The target was an RNA helicase from Enterococcaceae.

Target sequence: MSKKEKADTLEQSKEIEIINCGLIMPIAPMPGYTSNQFNDVKSILVDAIESIKDYNFKPRLVSDSKGEVDIIHKSIVNNIYDDQIVVVDISGKNGNVMLELGLRLAFDKPLVIIKDDKTDYMFDISMIEHINYPSDLRHNEIEIFKKKLVEKVVKTYKKSIDDSKYSPFLQHFQHIKVKGIGEQNIEQSQMLEIILAKISHIEDRTILQDKNLHDKVRINRNSVNFSTSPEPISKSEIIKHFTIGWDPSEIPNSIKDMKENETKYIRFISEINKIVFANAIHITDRMMASLLVEIKNSIL

Starting minibinder sequence: MEETEEERREREERARRRFELRMQLLNFVFYLYGQYLIEKAAEGKFGKSAYDVFKEFQDLKEFSRKLIEKQYEEELK

The predicted pose of the binder on its target:
């Protein structure tokens, strides 16, 4: 293949190749927002992204968030991981959107953040530009927004394929020791902000001045060995967690008992969930059955 | 195309640091969201027991961790 023929082939492949542009945005109505308003925003985003001639972007929703109480399917996580670029609309700080943003940031993959003019700027991710649009969707202001969006999407994607060191978020953090989170009734819409605030708290100095960041503010002691342990938590450490402040009547007699009486055992289920996710451990039915017996015995 | 030995070491160290940071943030995200899901399951919002929701969420976290492991392996190449 001549050099010209190879270059022509690569150019054709780029123009034919579909590049997924995931849209992470609210869909269901929430205070101050209707579903029709979100549908209009989606149409604006689709129109803007499809107008891009530099690349064959295919805009599409990454999730079908029909309400605040859906479990995220593995296919949604795949889309958040695989899409070559994502546009995230944080307007109204919808809880599912904020979780999906958190996942995208954890994957450290290309994204563009947008918000309406009624939604506060997220200072903790200020290294990622927020592009504003008018909440009333006024035509002249929307046309300006669409131009900015197109420029940012193209520039962000191009940087991601041209720079092998590309890291839009995590390059600013050498070590993350997560501070403990007290027992709280946290609305889903606040979860990502809490996560980012805790990351920022661990980095108590400006990123540019960070040297030898090896001492961290301690994680909340109510969180069992949260994210600072290099090894999985042992069964004996889990059992020990339940030695203080627990009554045997709060521990299920069996998995069957737990599933049939969830209101009675919700404190236990919630606490075991905290332990599992703080320590990157997987509990099988067999291990749970063993734990229930051993925990009850340890309290007595 | 031809990577120097120094460039290779830099790439491998960068990949390792990014892997560790991704895993820490992922664990944190799942810790917070898991509490929310358990509470909603106990309120009957999923039509499943809270324990079954907890197990499904464990599987989702493990799936997400494998994606980060795959990303790390790709960056080492």
């Amino acid at each position: 293949m001549s050099k010209k023929e190879k270059a022509d082939t690569l150019e054709q492949s780029k123009e034919i190749e579909i590049i997924n542009c995931g849209l992470i945005m609210p869909i269901a109505p929430m205070p101050g927002y209707t579903s029709n308003q979100f549908n209009d925003v989606k149409s604006i985003l689709v129109d803007a992204i499809e107008s891009i001639k530099d690349y064959n972007f295919k805009p599409r929703l990454v999730s079908d968030s029909k309400g605040e109480v859906d479990i995220i399917h593995k296919s949604i996580v795949n889309n958040i991981y695989d899409d070559q670029i994502v546009v995230v609309d944080i307007s109204g700080k919808n809880g599912n959107v904020m979780l999906e943003l958190g996942l995208r940031l954890a994957f450290d993959k290309p994204l563009v953040i947008i918000k309406d003019d009624k939604t506060d700027y997220m200072f903790d991710i200020s290294m990622i530009e927020h592009i504003n649009y008018p909440s009333d969707l006024r035509h002249n202001e929307i046309e300006i927004f669409k131009k900015k969006l197109v420029e940012k999407v193209v520039k962000t994607y191009k940087k991601s394929i041209d720079d092998s060191k590309y890291s839009p978020f995590l390059q600013h953090f050498q070590h993350i020791k997560v501070k403990g989170i007290g027992e709280q009734n946290i609305e889903q819409s606040q979860m990502l902000e809490i996560i980012l605030a805790k990351i920022s708290h661990i980095e108590d100095r400006t990123i540019l001045q960070d040297k030898n960041l090896h001492d961290k503010v301690r994680i909340n002691r109510n969180s069992v060995n949260f994210s600072t342990s290099p090894e999985p938590i042992s069964k004996s450490e889990i059992i020990k967690h339940f030695t203080i402040g627990w009554d045997p009547s709060e521990i299920p007699n069996s998995i069957k008992d737990m599933k049939e009486n969830e209101t009675k055992y919700i404190r236990f289920i919630s606490e075991i969930n905290k332990i599992v996710f703080a320590n990157a451990i997987h509990i099988t039915d067999r291990m749970m059955a063993s734990l229930l017996v051993e925990i009850k015995n340890s309290i007595l | 195309m031809e990577e120097t030995e120094e460039e290779r070491r830099e790439r491998e160290e960068r990949a390792r640091r990014r892997f560790e940071l991704r895993m820490q943030l992922l664990n944190f995200v799942f810790y917070l969201y898991g509490q929310y899901l358990i509470e909603k399951a106990a309120e009957g919002k999923f039509g499943k027991s809270a324990y079954d929701v907890f197990k499904e969420f464990q599987d989702l976290k493990e799936f997400s961790r494998k994606l980060i492991e795959k990303q790390y392996e790709e960056e080492l190449k």

Nothing here was measured; the structures and the outcomes alike are computed predictions.

In the first trial, L60G reduced predicted engagement of the target relative to the starting design, which remained the baseline. On the binder's second helix, L60 had rested against target I72, K74 and V77, whereas glycine made no lasting contact. Losing that nonpolar surface probably explained the drop, and glycine may also have loosened the helix.

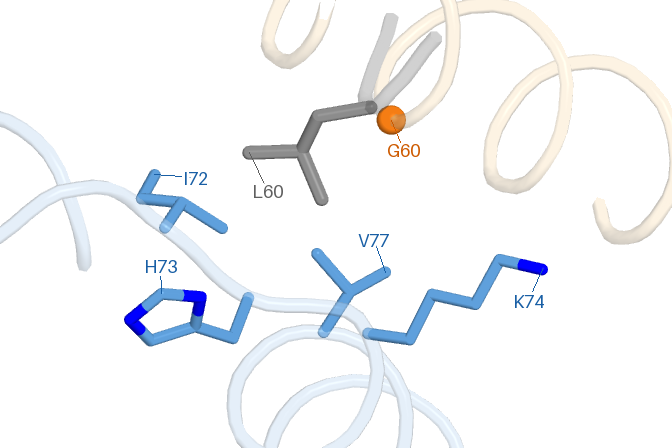
L60G beside target I72, H73, K74 and V77, with the old side chain in gray, the new residue in orange and target residues in blue. Each close-up shows one of several predicted models, with close polar atoms joined by dashes; the description keeps to bonds found in a majority of the models.

I'd call R18H/Y33S, on the first helix, neutral for predicted binding, and it was not kept. R18 had formed a salt bridge with target D108 and a hydrogen bond to the Y166 backbone; histidine instead met target L170 and hydrogen-bonded to Q174. Y33 had covered target I72, L99, Q188 and M191, while serine reached only L99. Binder R22 took over the bridge to target D108, perhaps offsetting some of the loss.

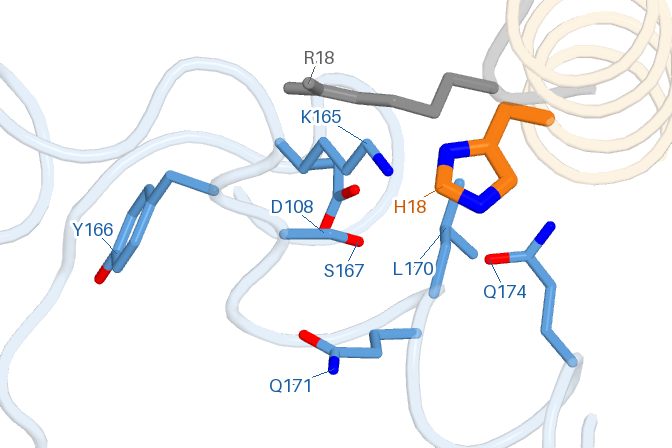
R18H among target D108, Y166, L170 and Q174.

After R22F/K45F, the binder was predicted to bind more loosely, so the baseline stood. R22, on the first helix, had hydrogen-bonded to the backbone of target F107. Phenylalanine lay against target F107, D108 and L170 but had no side-chain donor to offer. In the binder's loop, K45 had touched target V69, and F45 found no stable partner. Either loss could have been responsible.

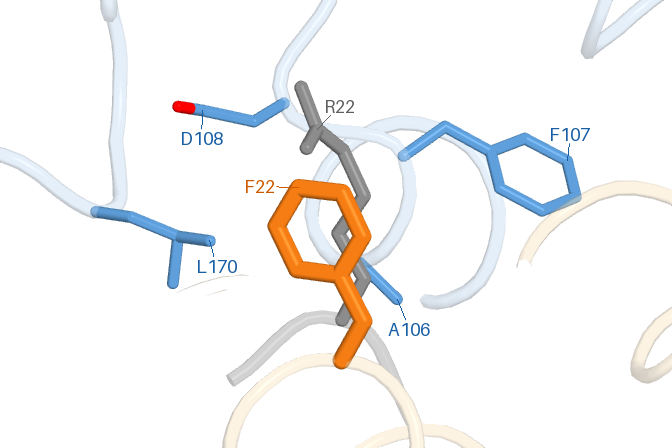
R22F with target A106, F107, D108 and L170.

The N27V/A41N mutant preserved predicted binding and was not carried forward. Both replacements were on the first helix. Valine settled against target F226 and F277, which N27 had only grazed, while residue 41 stayed at the fringe of target E262. The added nonpolar contact brought no evident benefit in this pairing.

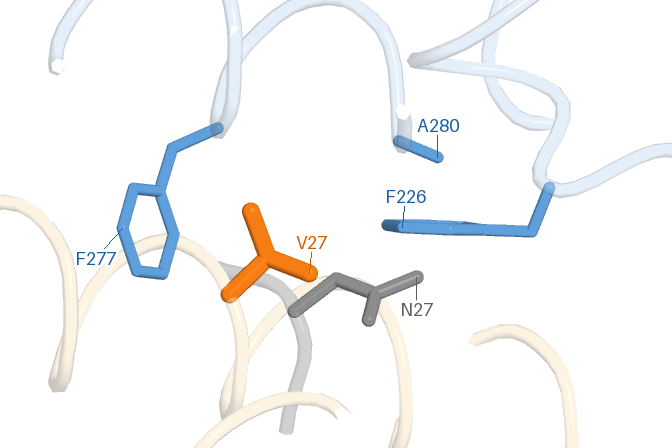
N27V near target F226, F277 and A280.

The effect of K55R/L60F, on the second helix, was to reduce modelled engagement, and the pair was dropped. Arginine kept the lysine's salt bridge with target D285, while adding contact with T284 and a hydrogen bond to the I283 backbone. Phenylalanine retained target I72 and K74 but exchanged V77 for H73. The ring may have fitted less well than leucine, though binder R18 also lost its bridge to target D108, and neither replacement was tested alone.

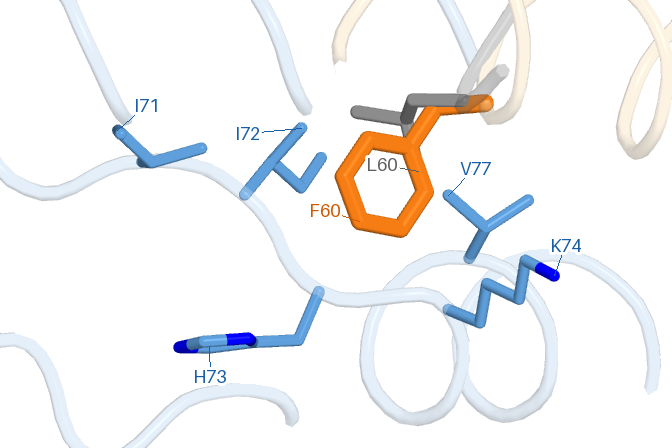
L60F alongside target I72, H73, K74 and V77.

I'd call L25R/L60F a loser for predicted binding by a wide margin, and the baseline stayed. L25, on the first helix, had sat among target L105, A106, F169 and I199; arginine lay against target F169, L170, F173 and L192. F60 again missed target V77, and now I72 too. The binder shifted, losing the polar links from its R18 and R22 to target D108 and F107. Since the previous trial also contained L60F and suffered less, I suspect the charge in a greasy patch did additional harm.

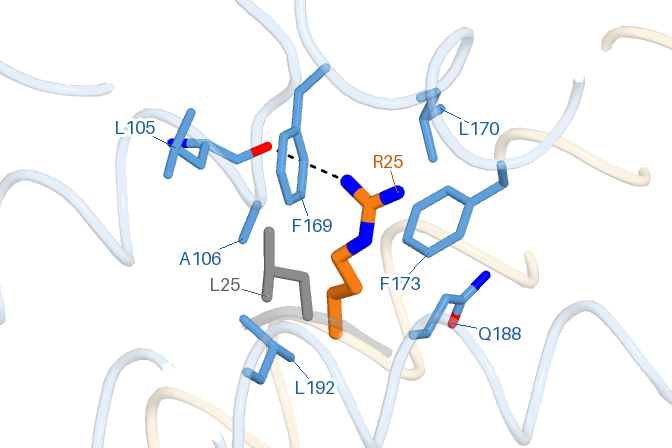
L25R amid target L105, A106, F169, L170, F173 and L192.

After F28L/F54I, the binder was expected to bind more tightly, and this became the baseline. On the first helix, leucine kept the phenylalanine's contacts with target I195 and F226 and traded K198 for V178. On the second, isoleucine kept target N273 and traded V276 for I269. Smaller aliphatic side chains may have fitted these largely nonpolar surfaces more comfortably, but the gain could not be assigned to either one.

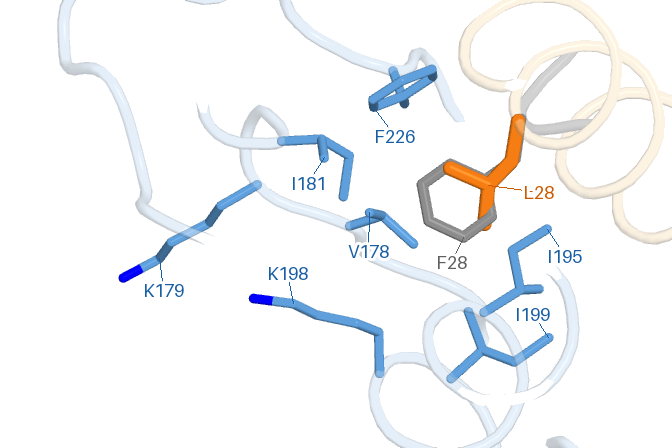
F28L with target V178, I195, K198 and F226.

In the F46V/I54N mutant, predicted binding was preserved, and the baseline kept F46 and I54. In the loop, F46 had spanned target V69, D70 and I71, whereas valine reached only V69. Asparagine at 54 held on to target N273 but let go of I269. A new hydrogen bond from binder Q58 to target H282 may have compensated, or the lost contacts may have mattered little.

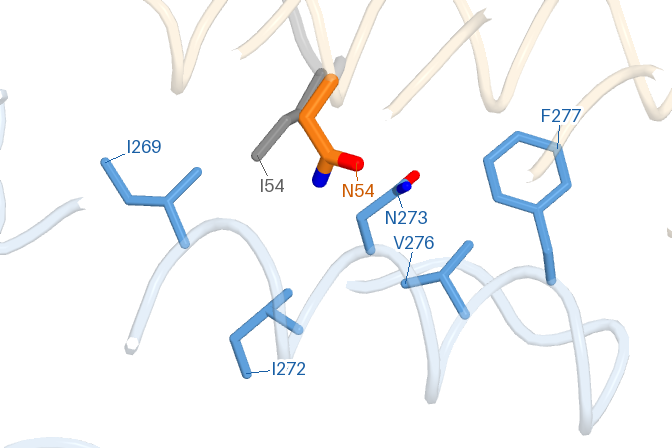
I54N beside target I269, N273, V276 and F277.

V29A improved computed engagement relative to the baseline and was carried forward. This first-helix valine had pressed against target G102 and L103, while alanine merely brushed L99, so the local contacts did not explain the gain. Further along, binder R18 regained its salt bridge with target D108 and picked up S167 and L170, and binder R14 no longer sat near the like charge of target K165. A smaller side chain perhaps let the helix seat more favorably.

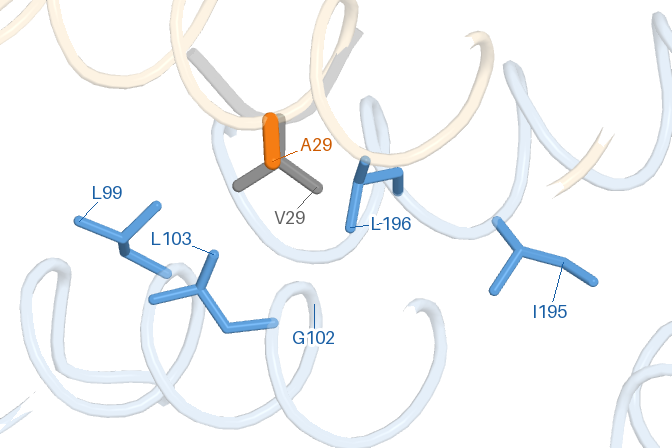
V29A near target L99, G102 and L103.

I'd call N27L/K61W a heavy loser for predicted binding, and it was discarded. Leucine on the first helix turned a glancing contact with target F277 into a fuller one, and tryptophan on the second leaned on the same ring, as K61 had. Meanwhile, binder L60 lost target V77, and binder Q71 no longer lay against target F107. Crowding around target F277 was one possible cause. The earlier tolerance of valine at 27 cast suspicion on the tryptophan without isolating it.

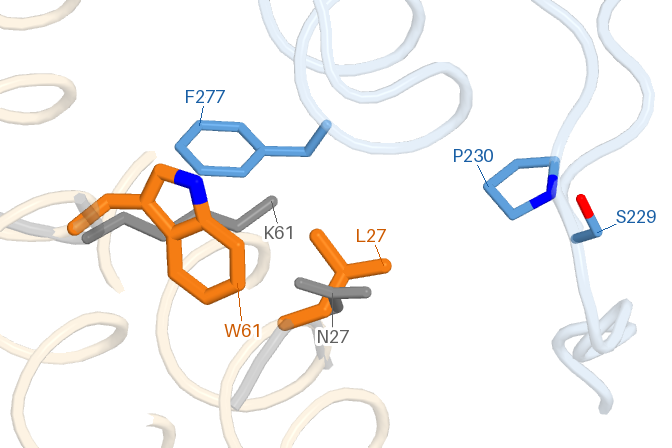
N27L/K61W with target S229, P230 and F277.

After A41K, the binder was predicted to bind much as before, so alanine stayed. The longer side chain reached from the first helix to lie against target E262, which alanine had scarcely met. Despite the opposite charges, no salt bridge appeared, which may be why the contact added little.

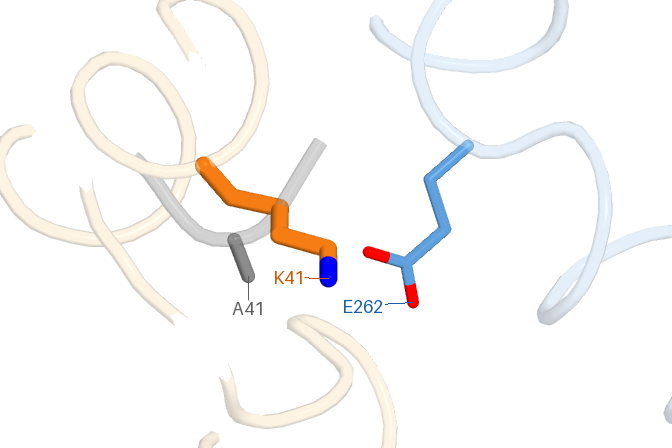
A41K next to target E262.

The Q71Y mutant showed greatly diminished predicted binding and was not kept. Near the end of the second helix, glutamine had nestled against target Y81 and F107 and hydrogen-bonded to the F107 backbone. Tyrosine kept target Y81 and reached K109 but lost F107 altogether. This single replacement suggested that the amide's reach and hydrogen-bond geometry mattered more here than extra aromatic surface.

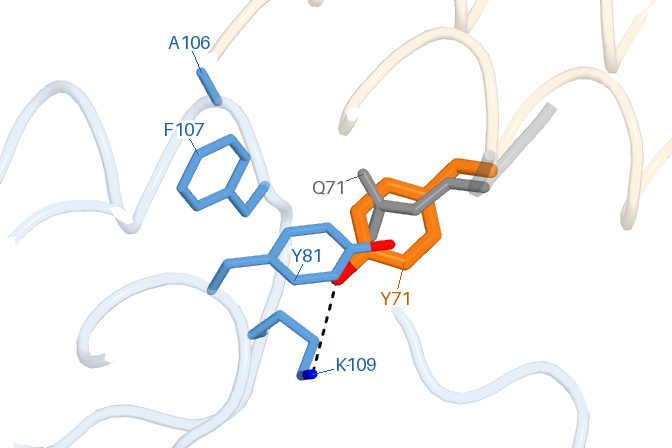
Q71Y among target Y81, A106, F107 and K109.

With Y36Q, modelled engagement was comparable to the baseline, which kept its tyrosine. In that baseline, this first-helix residue only skimmed target E203, and glutamine made similarly faint contact with target G95 and I202. There was apparently little to lose, and a new salt bridge from binder K40 to target E68 brought no net gain.

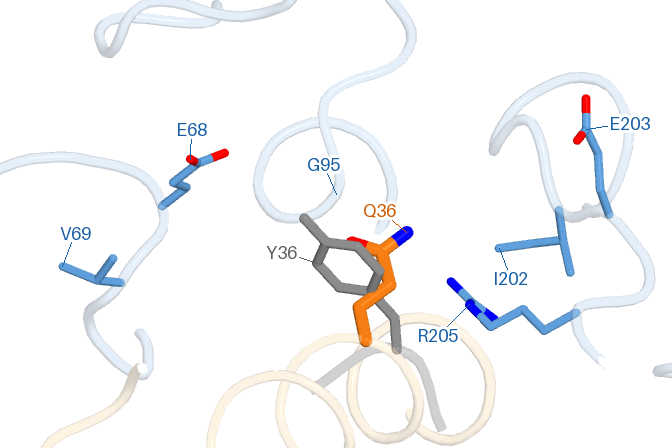
Y36Q near target E68, G95, I202 and E203.

I'd call A50V/F57Y, on the second helix, a winner for predicted binding, and it became the baseline. Valine retained the alanine's backbone hydrogen bond to target E262 and its contact with I269, while also resting against E262. Tyrosine kept the phenylalanine's contact with target F277 and added V276. The binder shifted, bringing its I38 onto target F277. Fuller coverage of this target helix plausibly helped, though the two contributions could not be separated.

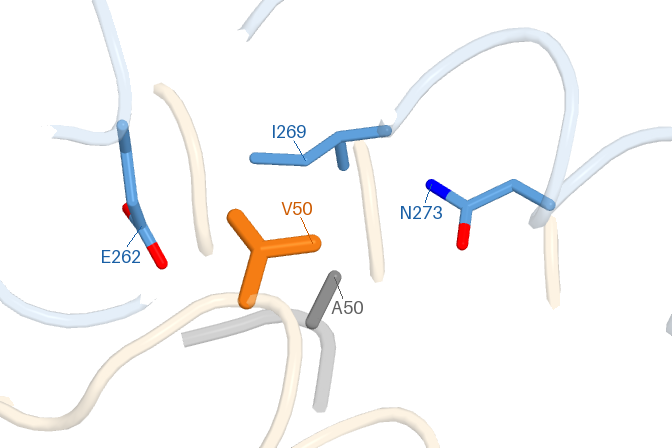
A50V beside target E262, I269 and N273.

After Q58N, the binder was expected to bind about as before, and glutamine was retained. From the second helix, Q58 had contacted target V276 and H282 and hydrogen-bonded to the I283 backbone. The shorter asparagine lost that bond and hardly reached either side chain. The binder shifted again, and new contacts, including a hydrogen bond from its Y51 backbone to target E262, may have made up the difference.

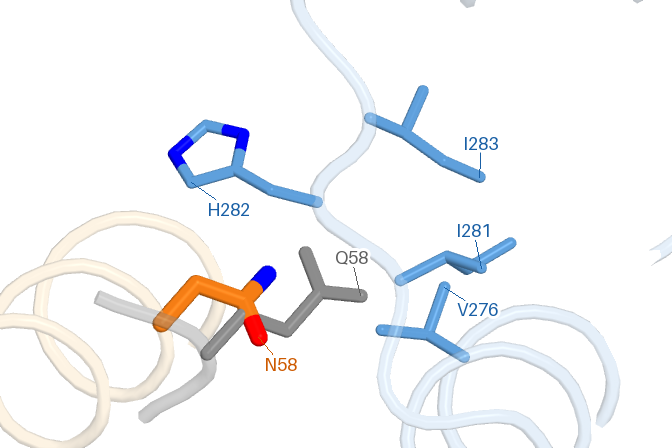
Q58N with target V276, I281, H282 and I283.

The best design overall carried F28L/V29A/A50V/F54I/F57Y. It was predicted to bind far better than the starting design, with a confidently modelled interface.

Final sequence: MEETEEERREREERARRRFELRMQLLNLAFYLYGQYLIEKAAEGKFGKSVYDVIKEYQDLKEFSRKLIEKQYEEELK

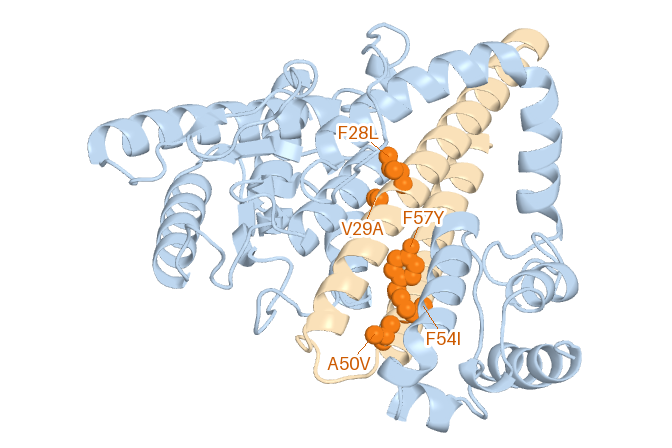
The whole final complex, with the target in pale blue, the binder in pale orange and the side chains that differ from the start as orange spheres.

Taken together, the predictions favored a binder with well-placed polar groups around target F107 and D108. Binder Q71 had the clearest support, with R22 also bonding to the target backbone there and R18 supplying a salt bridge that seemed more replaceable. They also favored leucine at binder 25, against target A106 and F169, and at binder 60, against target I72, K74 and V77. Alanine was preferred to valine at binder 29, while L28 with I54, and V50 with Y57, were supported only as pairs. Binder Y51 against target I255, M258 and M288, and the salt bridges from binder D52 and K55 to target K259 and D285, were present at both start and finish, though their necessity went untested.

The predictions argued against glycine at binder 60 and tyrosine at 71. Less certainly, because the replacements came in pairs, they disfavored a charge at 25, aromatic rings at 22, 45 or 60, and added bulk at 27 and 61 together. The replacements tried at binder 36, 41 and 58 made little difference. On this target, predicted binding seemed to depend more on side chains of suitable size and on bonds to the F107 backbone than on simply adding contact.